# A nanobody against ferrous iron transport protein A

The starting design was a 122-residue nanobody (VHH) modelled against a helix and a neighbouring strand of ferrous iron transport protein A from unclassified Planctomycetaceae. Nothing here was measured; all structures and outcomes are predictions.

Target sequence: MSYTTGMELVPLCAMTAGETGLIREVDGTADFVKRLCEMGLSHGSEIQMLTPGTPCIVAVNHQRISLRGDDEMAIYVEILRPALKN

Starting design: QVQLVESGGGSVQPGESLRLSCQASGRVVDLDDMAWYRQAPGKQRELVARILGDILLMYGDSAWGRFTISRDNTRNTVYLQMTSLNVEDTAVYYCNGDSFRNGRNEPEQDYWGRGTQVTVSS

Modelled complex:
């Protein structure tokens, strides 16, 4: 059992527009993980998908971040279940 | 030595566009982390946009939807395309490059341009 909280972890790029989640896992090289953490992309951070795709566009900590998919980096998110907006 | 030179600033009317350029002299690979900051009179300097390699673009709330950062590595140049400008965008815009190092960020290791003035007024 790799995931325990929330029960539904998805890759960041699989989120749909408007979904909000909590970052639970960030995989990649040490340098990229550190840079992502400095930019607010770390365990426990709230993230909202704005525009799915490659690149995808997300909101974190009042900033907008455009990310491209990469087989050396992966972000996994626990989806927060919205009531009606998605 | 790395030097950053901004250009493209000027005076424009609300709703108009400007494109800022920041040309780096030196090794481009050492400045994989490039950004635009701005400082208006009486305010703290704030992040406008940041680009990390080809992977990540980051925008502050005031820039989102209106400004685009991009890079041309063949010219060692980073751009800020600004559209739908308004009076709150009046500021000195600074180019910043960071020779990223494992461990600590240190301000003395950052490279900053001298800034270019953008003025938006009718």
């Amino acid at each position: 059992m790799s995931y325990t909280t929330g029960m539904e972890l998805v890759p960041l790029c699989a989120m749909t527009a408007g979904e909000t989640g909590l970052i639970r896992e960030v995989d990649g090289t040490a340098d990229f993980v550190k840079r992502l953490c400095e930019m607010g992309l770390s365990h426990g951070s709230e993230i909202q998908m704005l525009t799915p795709g490659t690149p995808c566009i997300v909101a974190v900590n009042h900033q907008r971040i455009s990310l491209r998919g990469d087989d050396e980096m992966a972000i996994y998110v626990e989806i927060l279940r919205p009531a009606l907006k998605n | 030595q790395v030097q950053l030179v901004e250009s493209g600033g000027g005076s424009v009317q609300p709703g108009e566009s400007l494109r800022l350029s920041c040309q780096a002299s030196g090794r481009v690979v050492d400045l994989d982390d490039m950004a635009w900051y701005r400082q208006a009179p009486g305010k703290q300097r704030e992040l406008v946009a940041r680009i990390l390699g080809d992977i990540l673009l980051m925008y502050g709330d005031s820039a989102w939807g209106r400004f685009t950062i991009s890079r041309d590595n063949t010219r060692n140049t980073v751009y800020l395309q600004m559209t739908s400008l308004n009076v709150e965008d009046t500021a000195v815009y600074y180019c910043n490059g960071d020779s990223f190092r494992n461990g600590r960020n240190e301000p003395e290791q950052d490279y900053w341009g001298r800034g270019t003035q953008v003025t938006v007024s009718s």

Numbering runs sequentially along each chain and follows no antibody scheme. The binder's CDR2 lay along the strand, with Ile55, Leu57 and Tyr59 making backbone hydrogen bonds to target Arg68, Ser66 and Arg64. Binder Arg50, Leu52, Leu56 and Met58 gathered around target Met39, while binder Asp33, Leu52 and Phe100 met target Arg35 on the same helix.

Each variant was built on and compared with the baseline, the best design so far.

## 1. Leu56Val

With Leu56Val, the binder was predicted to hold the target less firmly. In CDR2, Leu56 had rested against target Met39, Ile65 and Leu67. The shorter valine may have fitted poorly in this design, but no reliable pose emerged to show how.

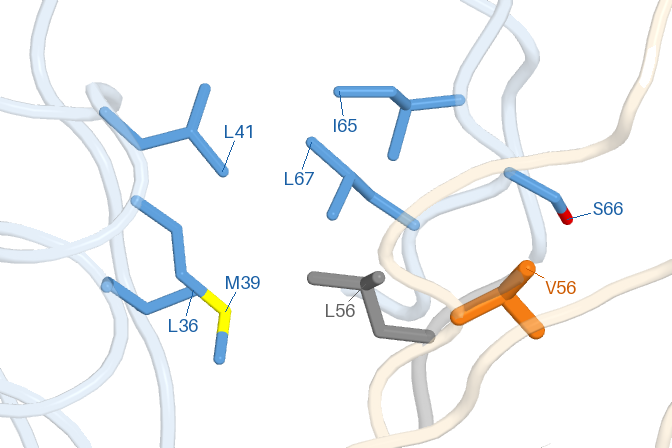
Leu56Val, with the old side chain in gray, the new one in orange, and target residues including Met39, Ile65 and Leu67 in blue. In every panel, a dashed line is a polar contact in that particular model; the text follows the consensus of the predictions, so the two can differ.

## 2. Gly53Arg

Swapped into the baseline, Gly53Arg greatly boosted predicted binding. The CDR2 glycine had made no lasting contact, whereas arginine's long, positive side chain formed a salt bridge with target Glu72. Binder Arg50 also gained a salt bridge with target Glu38, and binder Ser99 a backbone hydrogen bond to target Arg35. These gains apparently outweighed binder Asp33 coming near the like-charged Glu38. The variant became the baseline.

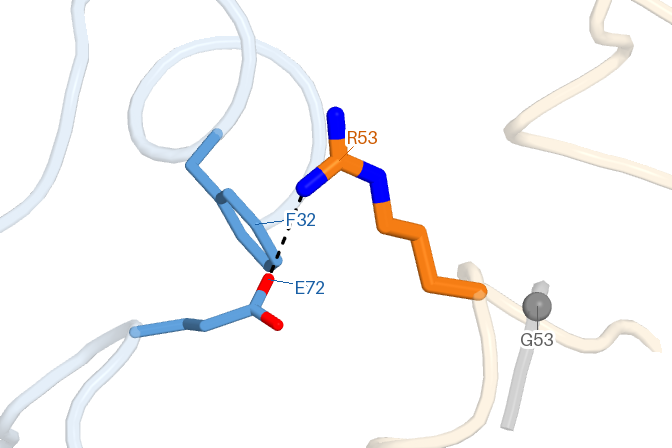
Gly53Arg beside target Phe32 and Glu72.

## 3. Asn105Ser

The modelled interface after Asn105Ser was much less stable. Neither residue at this CDR3 position touched the target consistently, but binder Arg101 and Asn102 lost their backbone hydrogen bonds to target Asp31. Asn105 may therefore have helped shape the loop.

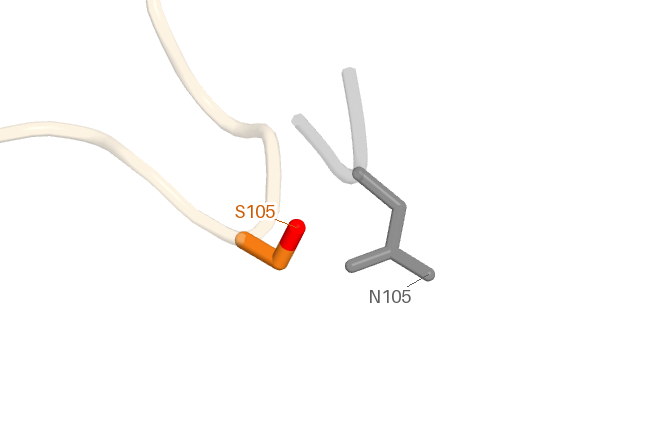
Asn105Ser, with the old binder laid onto the new pose and no target residue near enough to draw.

## 4. Ile55Phe

Ile55Phe gave what was predicted to be a much worse binder. Besides its backbone bond, Ile55 had fitted against target Phe32, Asp70 and Glu72. An aromatic ring may be too bulky there, though the variant could not be placed reliably enough to tell.

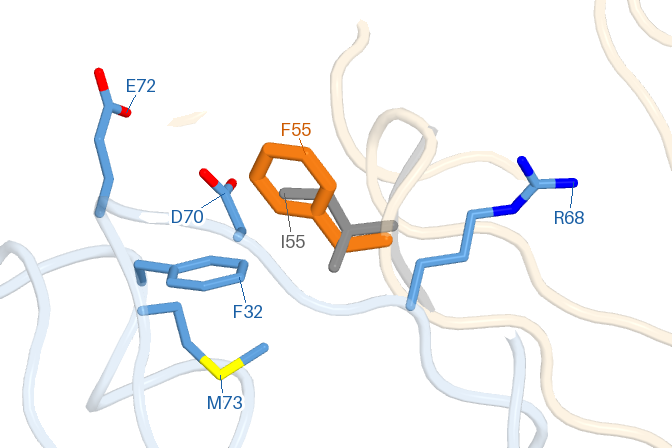
Ile55Phe among target Phe32, Arg68, Asp70 and Glu72.

## 5. Leu57Gly and Asn102Gly

Computed binding fell sharply with Leu57Gly and Asn102Gly. Gly57 kept the backbone bond to target Ser66, but Gly102 in CDR3 lost the one to target Asp31. Binder Arg50 also parted from target Glu38, and binder Leu52 from target Met39. Glycine's flexibility could have loosened either loop, so neither swap could be singled out.

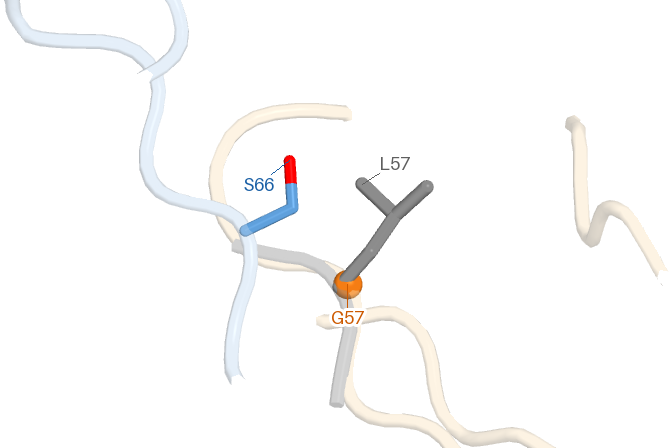
Leu57Gly beside target Ser66.

## 6. Leu57Ile and Gly103Ser

Modelling suggested that Leu57Ile with Gly103Ser strongly hindered recognition of the target. Ile57 preserved the backbone bond to target Ser66, and CDR3 position 103 had no stable contact before or after. Only the like-charge approach of binder Asp33 to target Glu38 disappeared, so the contacts did not explain the result.

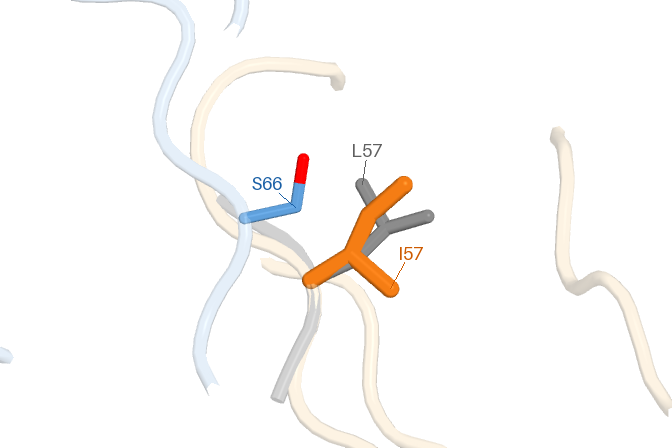
Leu57Ile beside target Ser66.

## 7. Leu56Val and Phe100Leu

With Leu56Val and Phe100Leu, the binder was expected to hold the target far less firmly. Leu56 had touched target Met39, Ile65 and Leu67, while Phe100 in CDR3 had covered target Asp31, Phe32 and Arg35. Both swaps removed hydrophobic bulk, but without a dependable pose their separate effects remained unknown.

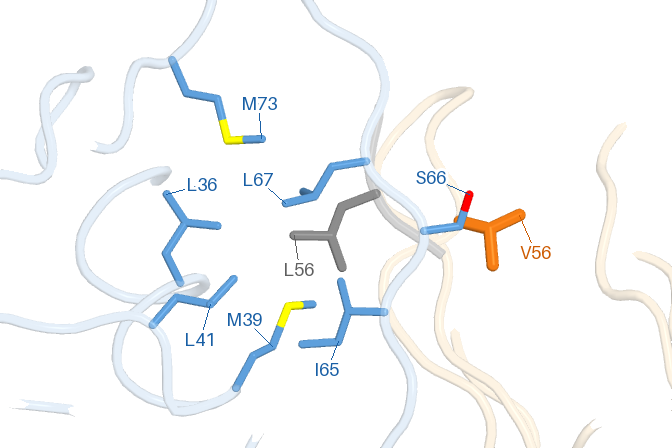
Leu56Val, laid onto the earlier design's pose, near target Leu36, Met39, Ile65 and Leu67.

## 8. Leu52Ile

Introducing Leu52Ile left predicted binding about the same. Isoleucine lay against target Phe32, Arg35 and Met39 just as leucine had, suggesting that this CDR2 site accepted either hydrophobic shape. Nearby, binder Leu56 traded target Ile65 for Leu36. The swap was not carried forward.

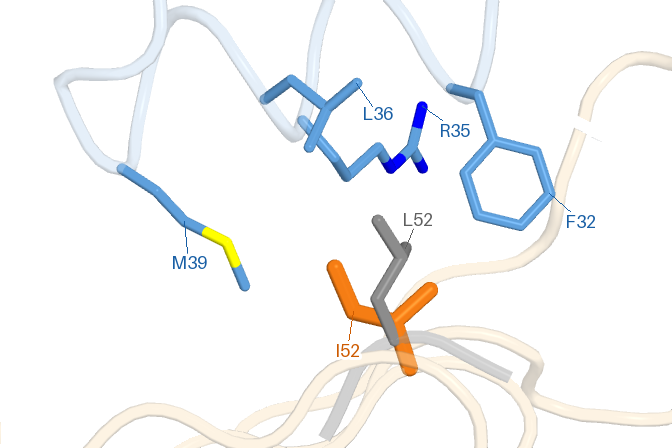
Leu52Ile with target Phe32, Arg35, Leu36 and Met39.

## 9. Arg53Ile

After Arg53Ile, the predicted interface was far less stable. The uncharged isoleucine lost the salt bridge to target Glu72 and found no steady replacement. The links from binder Arg50 to target Glu38 and from binder Ser99 to target Arg35, which had arrived with the arginine, left with it.

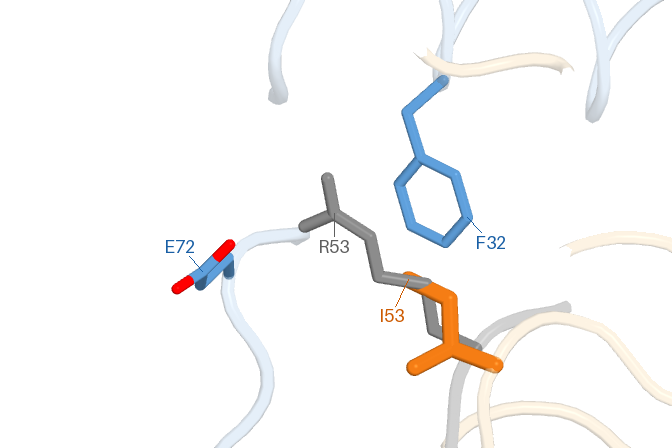
Arg53Ile beside target Phe32 and Glu72.

## 10. Leu56Val and Gly103Ser

Leu56Val with Gly103Ser was computed to make a much poorer binder. Of the original residues, only Leu56 had engaged the target steadily, at Met39, Ile65 and Leu67. Serine might have restricted a CDR3 conformation open to glycine, but no trustworthy pose was available and neither swap was isolated on this baseline.

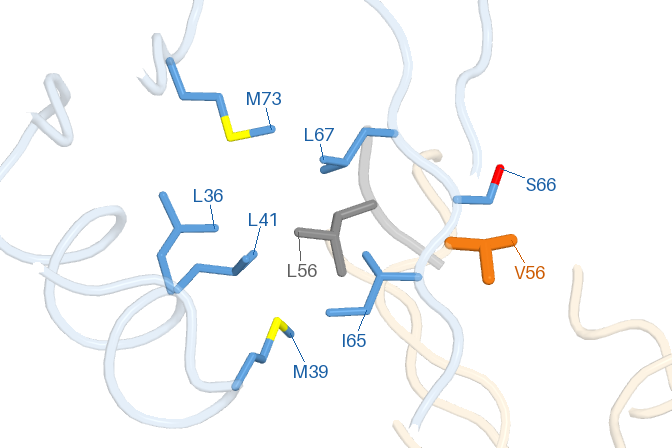
Leu56Val, overlaid on the earlier design's pose, with target Met39, Ile65 and Leu67.

## 11. Ile55Leu and Asn102Tyr

Ile55Leu and Asn102Tyr brought a large decrease in predicted binding. Leu55 kept its contacts with target Phe32, Arg68 and Glu72 but no longer touched Asp70. Tyr102 leaned on target Asp31 in place of the earlier backbone bond, and binder Arg101 lost its bond there too. Binder Asp98 gained packing against target Arg35, while binder Arg50 lost target Glu38. The new packing seemingly could not replace the polar links.

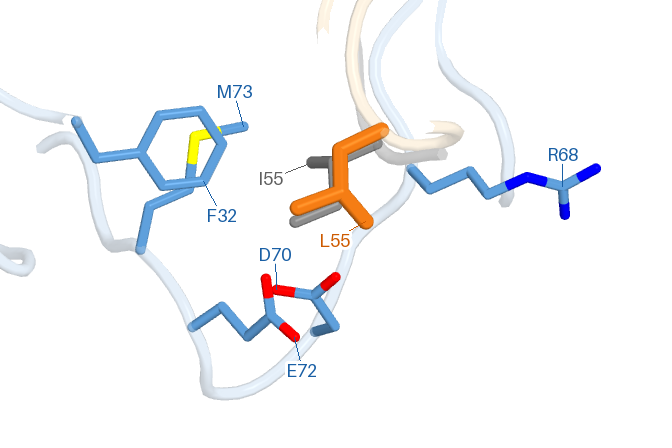
Ile55Leu among target Phe32, Arg68, Asp70 and Glu72.

## 12. Leu56Val and Ser99Pro

The prediction for Leu56Val with Ser99Pro was much weaker recognition of the target. Leu56 had sat on the target's Met39, Ile65 and Leu67 patch, and Ser99 in CDR3 had made a backbone hydrogen bond to target Arg35. Proline constrains the backbone and lacks an amide hydrogen, so it may have disturbed the loop, although the uncertain pose left the cause open.

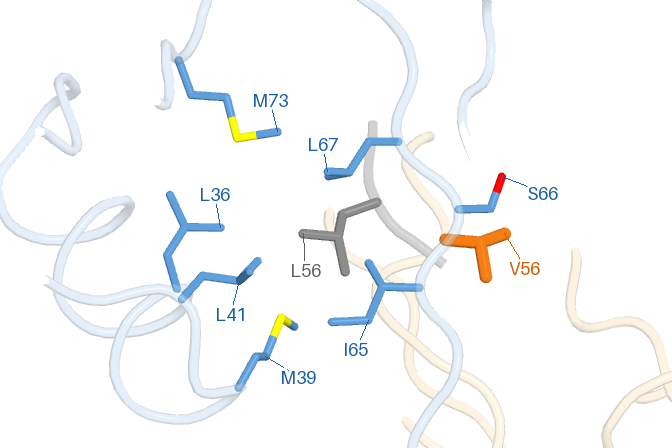
Leu56Val, placed on the earlier design's pose, beside target Leu36, Met39 and Leu67.

## 13. Arg53Tyr and Ile55Gln

With Arg53Tyr and Ile55Gln, the modelled binder held the target much less firmly. Tyr53 touched target Phe32 but gave up the salt bridge to Glu72. Gln55 kept the backbone bond to target Arg68 and exchanged isoleucine's packing for a hydrogen bond to target Asp70. Binder Arg50, Ser99 and Phe100 also lost contacts with target Glu38, Arg35 and Phe32, respectively. Lost charge and lost packing could both have contributed.

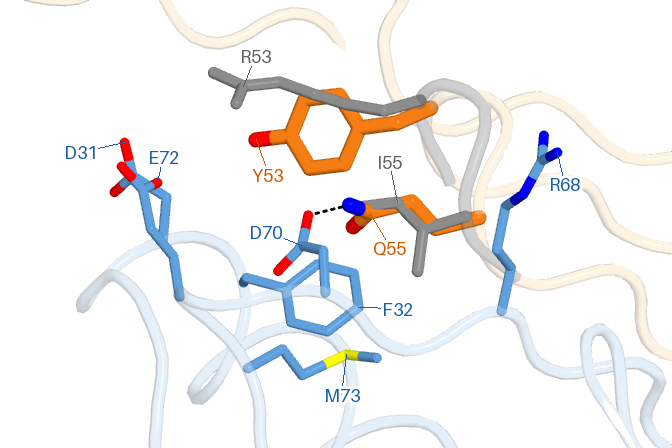
Arg53Tyr and Ile55Gln near target Phe32, Arg68, Asp70 and Glu72.

## 14. Arg53Leu

Swapped into the baseline, Arg53Leu impaired predicted binding. Leucine lost the salt bridge to target Glu72, while binder Arg50 and Arg101 lost their links to target Glu38 and Asp31. Unlike isoleucine, it settled against target Phe32, which may have softened the loss.

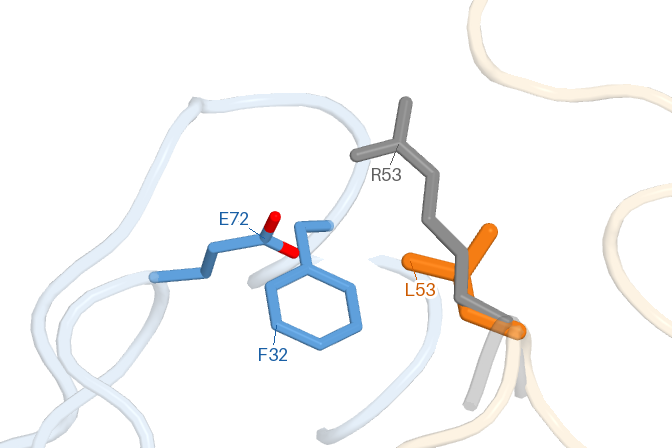
Arg53Leu beside target Phe32 and Glu72.

## 15. Asp33Asn and Arg50Gln

The computed interface after Asp33Asn and Arg50Gln was less stable. In CDR1, Asn33 only grazed target Arg35, with which aspartate had formed a salt bridge. In CDR2, Gln50 stayed against target Met39 but lost the bridge to Glu38. Binder Ser99 also lost its bond to target Arg35. Removing the charges relieved like-charge approaches to this helix, but the salt bridges were apparently worth more.

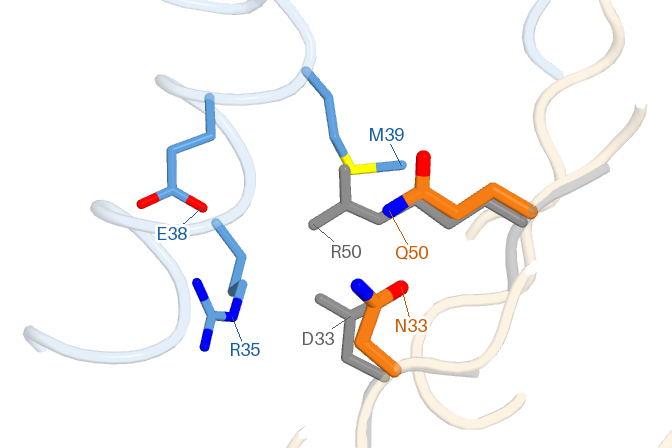
Asp33Asn and Arg50Gln with target Arg35, Glu38 and Met39.

## 16. Asp33Glu and Asp98Glu

Asp33Glu with Asp98Glu was expected to be a far worse binder. Both aspartates, in CDR1 and CDR3, had formed salt bridges with target Arg35. Glutamate keeps the charge but adds a methylene group, so length probably mattered at one or both sites. No convincing pose was found to confirm this.

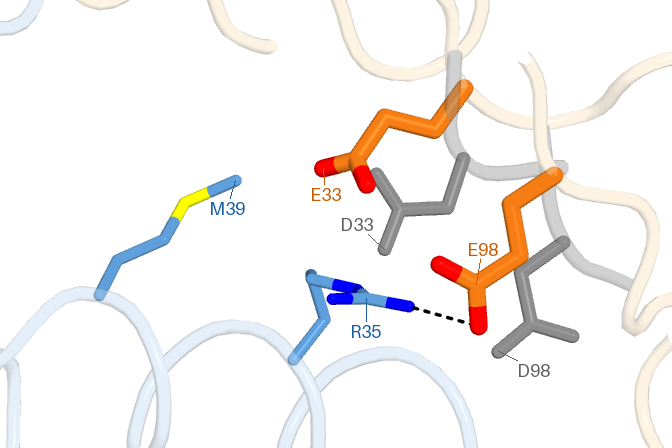
Asp33Glu and Asp98Glu near target Arg35 and Met39.

## 17. Leu56Val and Leu57Ile

Predicted binding increased with Leu56Val and Leu57Ile. Val56 kept target Met39 and Leu67 and touched Leu36 instead of Ile65. Ile57 retained the backbone bond to target Ser66, although binder Ser99 lost its bond to target Arg35. Both swaps were carried forward.

Adjacent β-branched residues may have favored the extended backbone that pairs with the target strand. However, every other variant containing either swap had fared worse, so any benefit seemed to depend on the surrounding sequence. The contacts alone did not explain it.

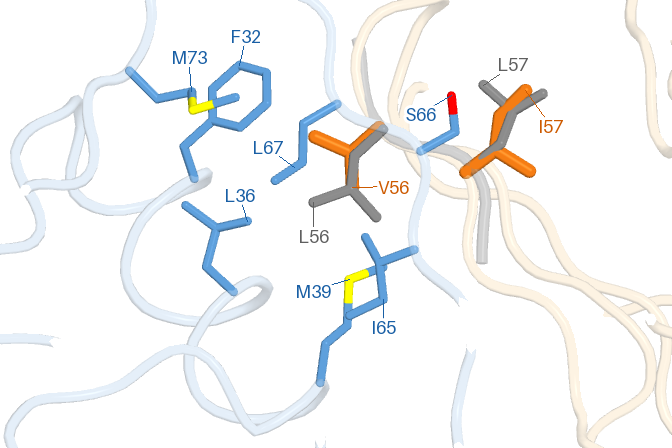
Leu56Val and Leu57Ile with target Leu36, Met39, Ile65, Ser66 and Leu67.

## The final design

The best design combined Gly53Arg, Leu56Val and Leu57Ile. It had a confidently modelled interface and was predicted to bind far better than the start.

Final sequence: QVQLVESGGGSVQPGESLRLSCQASGRVVDLDDMAWYRQAPGKQRELVARILRDIVIMYGDSAWGRFTISRDNTRNTVYLQMTSLNVEDTAVYYCNGDSFRNGRNEPEQDYWGRGTQVTVSS

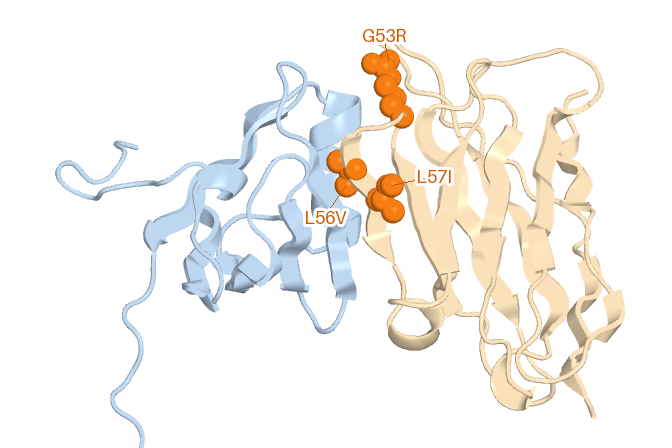
The whole final complex, with the target in pale blue, the binder in pale orange and the side chains changed from the start as orange spheres.

## What this target wants from a binder

The predictions favored a CDR2 paired backbone to backbone with target Arg64, Ser66 and Arg68, with aliphatic side chains covering the surface around target Phe32, Met39 and Leu67. On the binder, that meant leucine or isoleucine at 52, isoleucine at 55, and Val56 together with Ile57. Binder Met58 and framework Trp64 added packing but were never varied.

Around this core, the predictions favored matched charges. The clearest case was binder Arg53 facing target Glu72. Paired swaps also supported keeping binder Arg50 for target Glu38, and the short Asp33 and Asp98 for target Arg35. In CDR3, the preferred designs retained the aromatic Phe100 and the backbone bonds from Arg101 and Asn102 to target Asp31.

The predictions argued against an uncharged residue at binder position 53, phenylalanine at 55, and adopting Val56 or Ile57 without the other. Every variant that altered CDR3 also fared much worse, though only Asn105Ser was tested alone. That swap suggested caution even at positions with no steady target contact.